# Side-chain replacements in a nanobody against a VRR-NUC domain

The target is a bacterial VRR-NUC domain-containing protein.

Target sequence: MTPEGKVKKQVKKILDDIGAYHFSPMTAGFGRSGVPDIIACVKGKFIGIECKAGKNEPTLLQKHNMKLINQSGGLSIVVNESNIEALLTLVKEI

Starting nanobody, numbered sequentially along the chain: QVQLVQSGGGLVQAGGSLRLSCAASVRSLIILDMGWYRQAPGKQRELVADITGSGITDYADSGKGRFTISRDNAKNTVYLQMNRLKPEDTAVYYCHATDLVRGLEEAWGQGTQVTVSS

The predicted pose of the binder on its target:
């Protein structure tokens, strides 16, 4: 399992534990490119979650999509091994 | 409504540096998109730099390479580090926030004067 795959698995466990609806968008060449790794609905809030390993940053396209989510009234978050708890903090604020 | 309290600013010689601070009345900055705007006399208020709740930064061309936006999550404070200041950077600088949880409500700081002498 890749380092990013481990982060993604941890995020999915958190989402499952809180009962959030979530899914991973398919990368089959259709639809919007650069979407977050996980889309979740938490207490009615649309959340895009980008999973990264270490100090890797989102691509420019991924950053663009996350800004669009925020501008539309949703939330976006970048999660790695060192800040996985930030997702819990975000959920608590909703 | 989020309250934003600014500090920093003042008079500095061209080529100098200043750091502006903006403290937000929230439990966590993760729920805020924040940014710095500036307004010179007779001009429109313009974006300088912004940082999302997740930490994604963007910069206007006027300060790119010289200005750095950053944050301290423990202090709920966003910073604008301004290096190699020019007289053209003279303006009132405003902190701005959009509350991503509460319907995109906006808040503005009180403003701080930055004056860059030649």
């Amino acid at each position: 399992m890749t380092p990013e795959g481990k982060v993604k698995k941890q995020v999915k466990k958190i989402l499952d534990d809180i009962g959030a609806y979530h899914f991973s968008p398919m990368t089959a060449g259709f639809g919007r490119s650069g979407v977050p790794d996980i889309i979740a609905c938490v207490k009615g809030k649309f959340i895009g979650i980008e999973c990264k390993a270490g100090k890797n940053e989102p691509t420019l396209l991924q950053k663009h999509n996350m800004k669009l989510i925020n501008q539309s009234g949703g939330l976006s978050i970048v999660v790695n091994e060192s800040n996985i708890e930030a997702l819990l903090t975000l959920v608590k604020e909703i | 409504q989020v309250q934003l309290v600014q500090s920093g600013g003042g008079l500095v010689q061209a080529g100098g540096s200043l750091r502006l601070s903006c403290a937000a009345s929230v439990r966590s900055l993760i729920i805020l998109d924040m940014g710095w705007y500036r307004q010179a006399p007779g001009k429109q208020r313009e974006l300088v730099a912004d940082i999302t709740g997740s930490g994604i930064t963007d910069y206007a061309d006027s300060g790119k390479g010289r200005f750095t936006i950053s944050r301290d999550n423990a202090k709920n404070t966003v910073y604008l580090q301004m290096n190699r200041l020019k007289p053209e950077d003279t303006a009132v600088y405003y902190c701005h926030a959009t509350d991503l949880v509460r319907g995109l409500e906006e808040a503005w700081g009180q403003g701080t004067q930055v004056t860059v002498s030649s």

All structures and binding effects here are model predictions, not experimental findings.

## Variant 1

I30Y/I31E/S54T was predicted to destabilize the complex severely, and no reliable binding geometry emerged. In CDR1, I30 had rested against target I77, A86 and L90, and I31 against target E93; S54 in CDR2 had met target I77. Tyrosine may have crowded the hydrophobic patch, or glutamate repelled E93. The starting nanobody remained the working design, the best so far, from which each variant was built and against which it was judged.

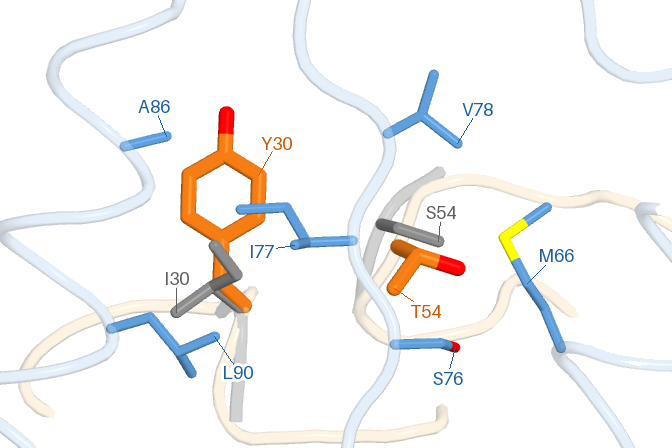
S54T and I30Y laid onto the earlier pose near target I77, A86 and L90, with old side chains gray, new ones orange and target residues blue. Here and below, any dashes link polar atoms that lie close in one sampled model; a bond that most other predictions lack is treated as absent in the text.

## Variant 2

The CDR3 pair L100T/V101Y was predicted to destabilize the complex greatly, leaving its arrangement uncertain. L100 had contacted target N70 and L75 and made a backbone hydrogen bond to target K45, while V101 only grazed target K45, E93 and I94. Shortening one side chain and enlarging its neighbor may have unseated the loop.

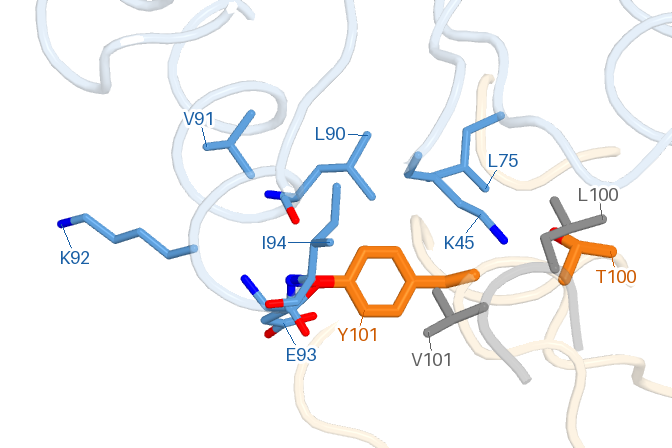
V101Y and L100T with target K45, L75, L90, E93 and I94.

## Variant 3

Strong destabilization was predicted for I30T/D33L/I56L, which had no dependable pose. Threonine made position 30 smaller and more polar, and leucine could not reproduce the hydrogen bond from D33 in CDR1 to target N70. In CDR2, I56L reshaped a side chain that had lain against target K63 and M66. Any of these could have contributed.

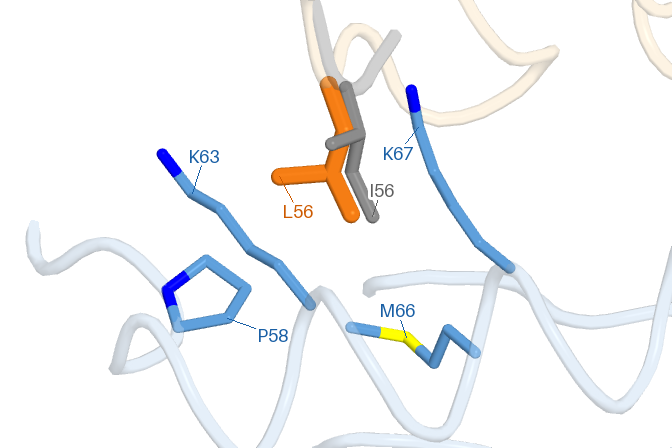
I56L laid onto the earlier pose beside target K63, M66 and K67.

## Variant 4

D33S/S54Y/D58E was predicted to destabilize the complex sharply, and the nanobody could not be placed with confidence. Serine may have been too short to reach target N70, and tyrosine too bulky beside target I77. D58 in CDR2 had formed a salt bridge with target K67; glutamate kept the charge but changed its reach.

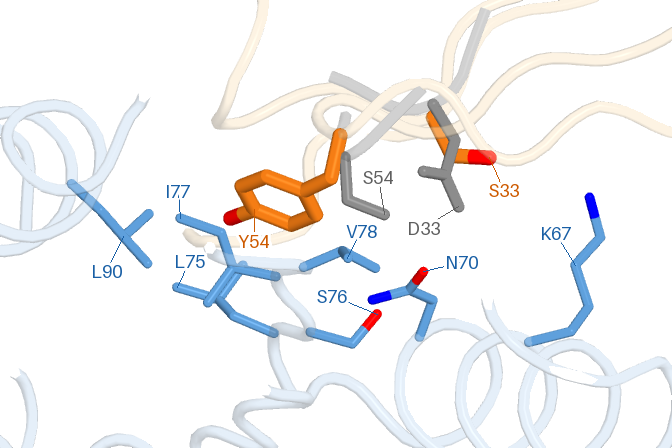
S54Y and D33S with target K67, N70, I77 and L90.

## Variant 5

R27H/S54M/L100N was predicted to stabilize the complex and became the working design. In CDR1, H27 kept arginine's contact with target E93 and added a hydrogen bond to it. Where serine had met only target I77, M54 lay against target N83, A86, L87 and L90 and made a backbone hydrogen bond to N83. Flexible, nonpolar methionine plausibly suited this largely hydrophobic helix face. N100 retained the backbone bond to target K45 and the contact with target N70, but left target L75.

The pose also shifted. Binder I56 moved from target K63 to V78, and binder D58 formed a salt bridge with target K63 while approaching the like-charged target E57. The binder lost its D33 hydrogen bond to target N70 and its D50 salt bridge with target K67. With so much changing, no single replacement could be credited.

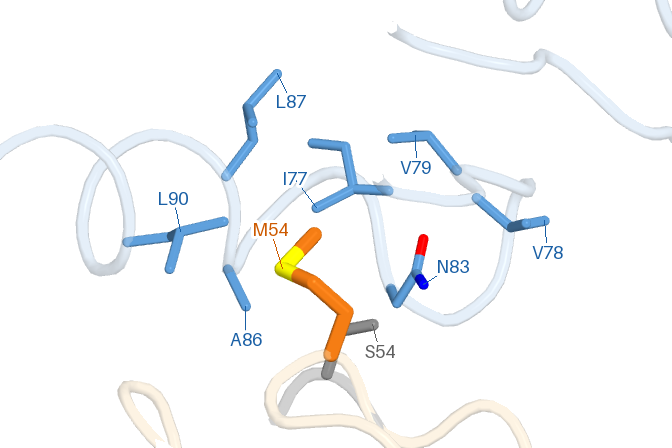
S54M with target I77, N83, A86, L87 and L90, the old binder laid onto the new pose.

## Variant 6

With D33N/N100V/V101L, the complex was predicted to be far less stable, and its geometry was unresolved. D33 now only brushed target N70, whereas V101 had settled against target L75, L90, E93 and I94. Leucine may have fitted that site poorly, and valine at 100 removed a polar amide beside target N70.

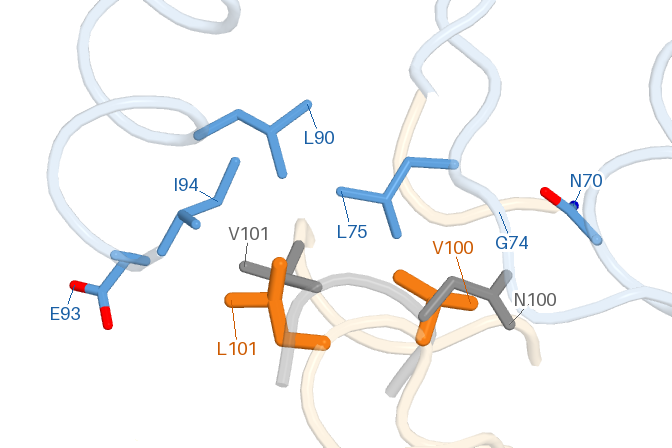
V101L and N100V with target N70, L75, L90 and I94.

## Variant 7

N100S/R102K, both in CDR3, was predicted to destabilize the complex heavily and yielded no trustworthy pose. R102 had scarcely reached target E93, and lysine preserved its charge. Serine's shorter reach toward target N70 was one possible cause, although the contacts did not settle the matter.

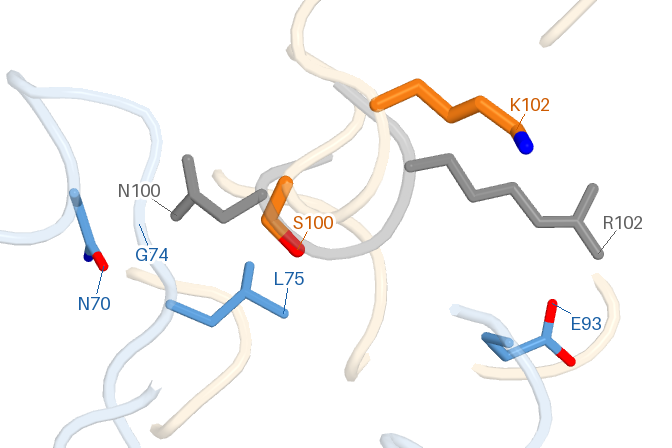
N100S and R102K with target N70, L75 and E93.

## Variant 8

Stabilization was predicted for D50E/G103S, and both replacements entered the working design. In CDR3, G103 had only skimmed target K45, whereas S103 hydrogen-bonded to K45 and to the backbone of target G73. Binder V101 gained a backbone hydrogen bond to target K45 and lost contact with target L90.

Position 50 in CDR2 made no lasting target contact with either side chain. Serine's small hydroxyl group therefore seemed the likelier source of the gain, though it was not tested alone.

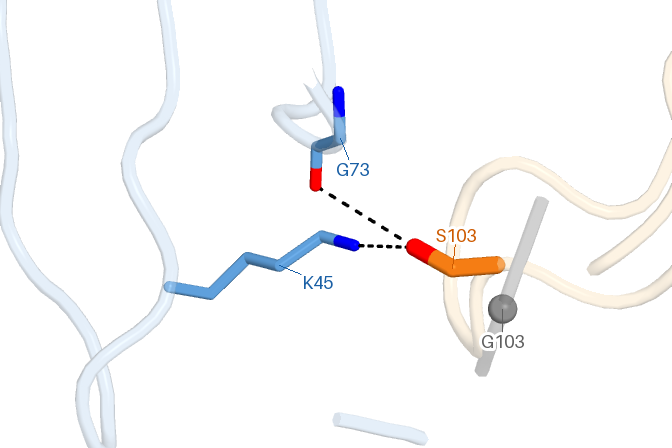
G103S with target K45 and G73.

## Variant 9

D33N/I56E/R102Q was predicted to destabilize the complex markedly, with no credible placement of the nanobody. Positions 33 and 102 had made only marginal contacts, but I56 had leaned on target V78. Putting a carboxylate against that nonpolar side chain may have been costly.

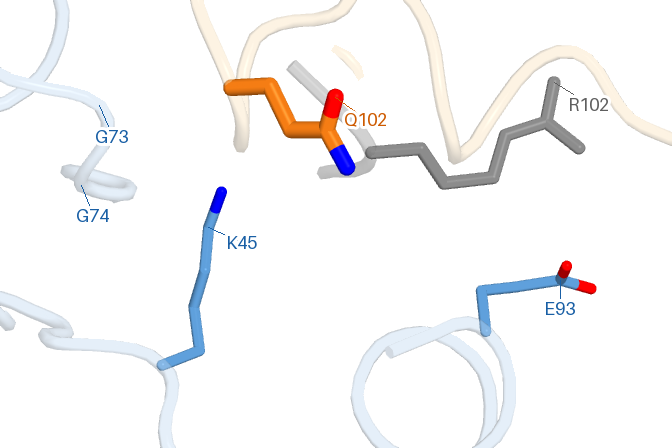
R102Q laid onto the earlier pose near target K45, G73 and E93.

## Variant 10

For V101F/S103N, the prediction was a large loss of stability and an uncertain pose. Both positions had hydrogen-bonded to target K45, and V101 had also nestled against target L75, E93 and I94. Larger side chains may have pushed CDR3 out of alignment with K45.

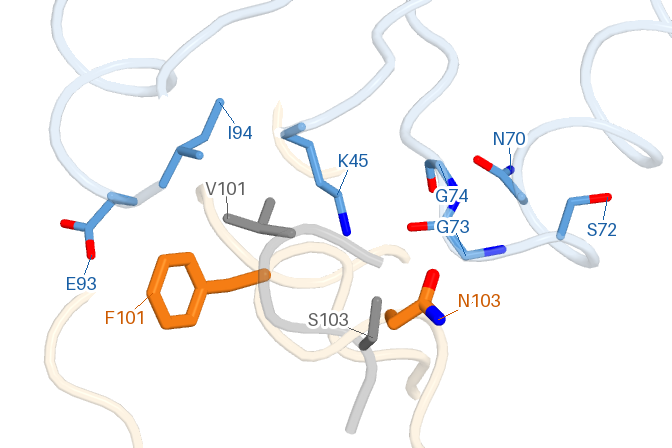
V101F and S103N laid onto the earlier pose near target K45, G73, E93 and I94.

## Variant 11

I56F/R102G was predicted to destabilize the complex substantially. The nanobody adopted a different pose, with F56 against target N83 and A86 rather than V78, and G102 lacking arginine's faint contact with target E93. Either the aromatic ring or glycine's added flexibility could have prompted the move.

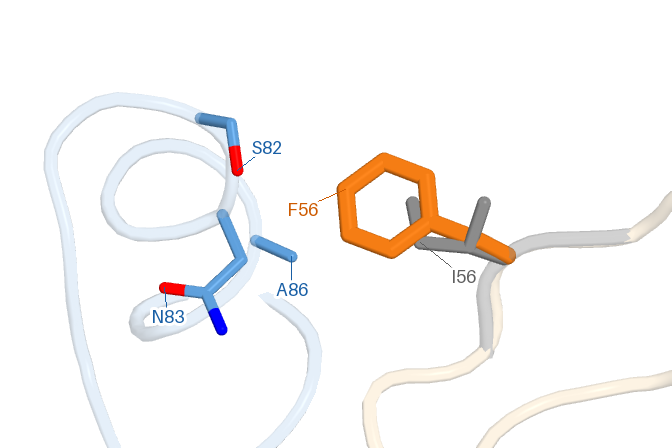
I56F with target S82, N83 and A86, the old binder laid onto the new pose.

## Variant 12

A steep drop in stability was predicted for I56W/V101F. W56 spread over target E57, P58, V78 and N80, F101 added target L90 to valine's partners, and binder I30 reached target E93. However, the hydrogen bonds from binder positions 101 and 103 to target K45 disappeared, as did the contact between binder N100 and target N70. Broader packing apparently did not compensate for loosening CDR3.

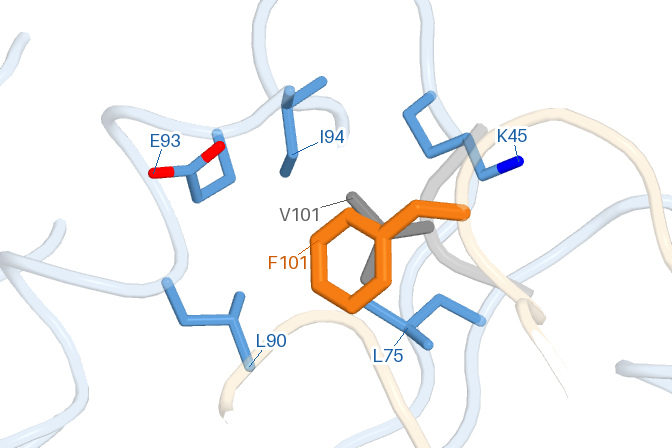
V101F with target K45, L75, L90, E93 and I94.

## Variant 13

S28H/I56V was predicted to destabilize the complex. V56 still touched target V78. In CDR1, S28 had lain at the fringe of target E93, while H28 rested on target T89. Binder R102 gained a hydrogen bond to the backbone of target E93, but binder H27 lost both its hydrogen bond and its packing with that residue, which may have outweighed the gains.

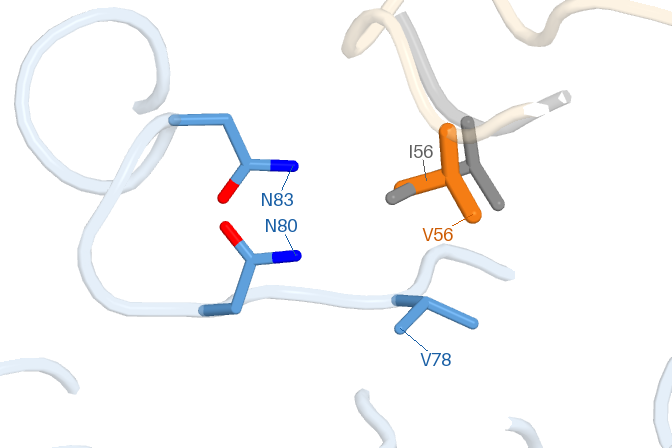
I56V with target V78, N80 and N83.

## Variant 14

S28M/V101T was predicted to leave the complex much less stable, without a well-defined pose. Methionine added bulk at a position with little target contact. Threonine resembles valine in shape, but its hydroxyl may have been unwelcome beside target L75 and I94.

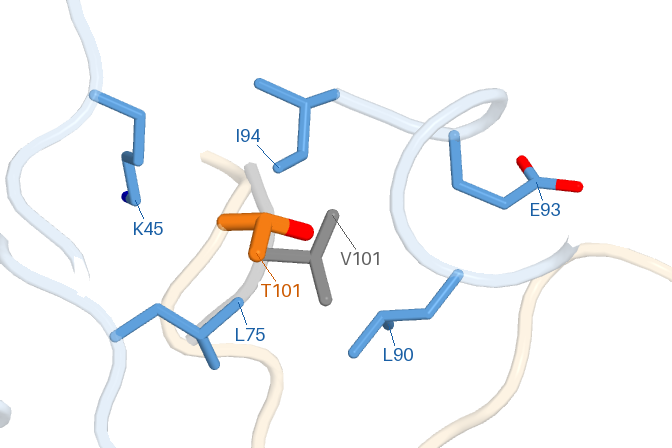
V101T laid onto the earlier pose near target K45, L75, E93 and I94.

## Variant 15

D58N/N100L was predicted to destabilize the complex severely, and no convincing pose was found. Neutralizing D58 would have relieved repulsion from target E57 but forfeited the salt bridge with target K63. Leucine at 100 had been accommodated in the starting pose, so any misfit there presumably depended on the altered surroundings.

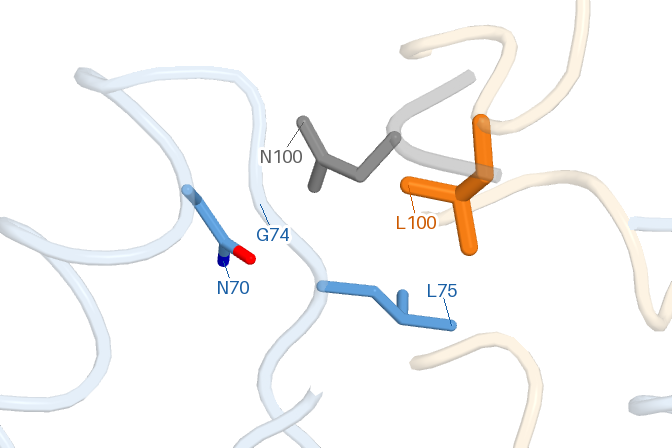
N100L laid onto the earlier pose near target N70, G74 and L75.

## Variant 16

Major destabilization was predicted for V101Q/S103D. The nanobody sat differently, with Q101 against target M66 and D103 in a salt bridge with target K67. Both had left target K45, and the new ion pair seemingly could not replace the earlier hydrogen bonds and hydrophobic contacts.

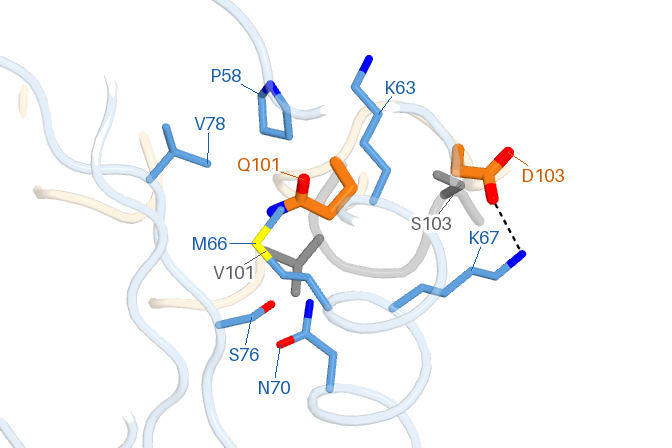
V101Q and S103D with target K63, M66 and K67, the old binder laid onto the new pose.

## Variant 17

H27R/D58Y/V101Y was predicted to destabilize the complex greatly, leaving the binding mode in doubt. It restored an arginine that had not hydrogen-bonded to target E93, removed the charge paired with target K63, and put a large ring beside target L75 and I94. The effects could not be separated.

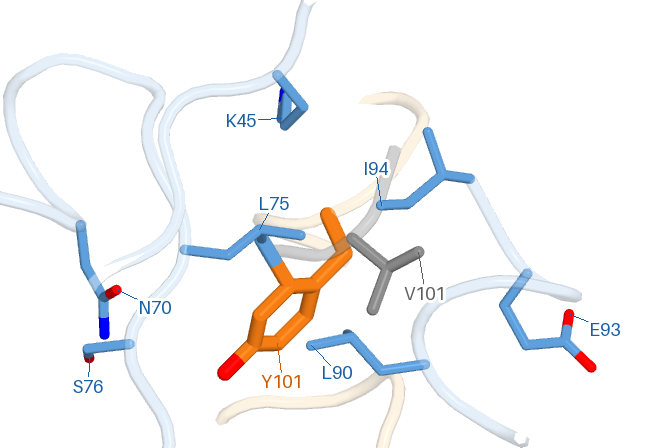
V101Y with target K45, L75, E93 and I94.

## Variant 18

I30L/R102N was predicted to reduce the stability of the complex sharply. L30 kept isoleucine's contacts with target T89 and L90 but lost target A86, while N102, like arginine, hardly met target E93. Isoleucine's branching may have fitted the helix better, but this small change in contacts did not explain so large an effect.

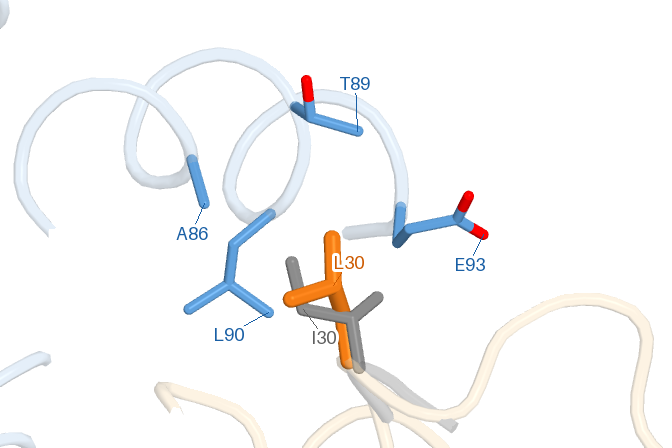
I30L with target A86, T89, L90 and E93.

## The resulting design

The best design overall was variant 8, carrying R27H/D50E/S54M/L100N/G103S. It was predicted to form a far more stable complex than the starting nanobody, with a confidently modelled interface.

Final sequence: QVQLVQSGGGLVQAGGSLRLSCAASVHSLIILDMGWYRQAPGKQRELVAEITGMGITDYADSGKGRFTISRDNAKNTVYLQMNRLKPEDTAVYYCHATDNVRSLEEAWGQGTQVTVSS

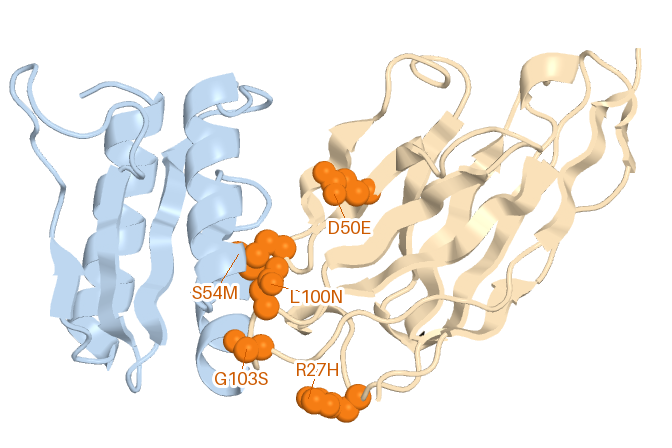
The whole final complex, with the target pale blue, the binder pale orange and side chains that differ from the start as orange spheres.

## What this target favors

The predictions favored nonpolar side chains along the target helix spanning A86 to L90: isoleucine at binder position 30, and methionine at 54, which also reached target I77 and N83. Beside target E93, they favored a hydrogen-bonding histidine at 27, supported by binder I31. Binder I56 covered target V78, and an acidic residue at 58 paired with target K63.

In CDR3, compact residues were preferred. Binder N100 and V101 offered backbone hydrogen bonds to target K45, with valine also fitting against target L75 and I94. Serine at 103 linked target K45 and G73.

The predictions argued against aromatic bulk at 56 or 101, polar side chains at 30 or 101, removing the charge at 58, and enlarging S103. Because replacements always came in groups, these preferences remain inferences. Overall, the predictions favored preserving the hydrogen bonds to target K45 and E93 over trading them for new contacts.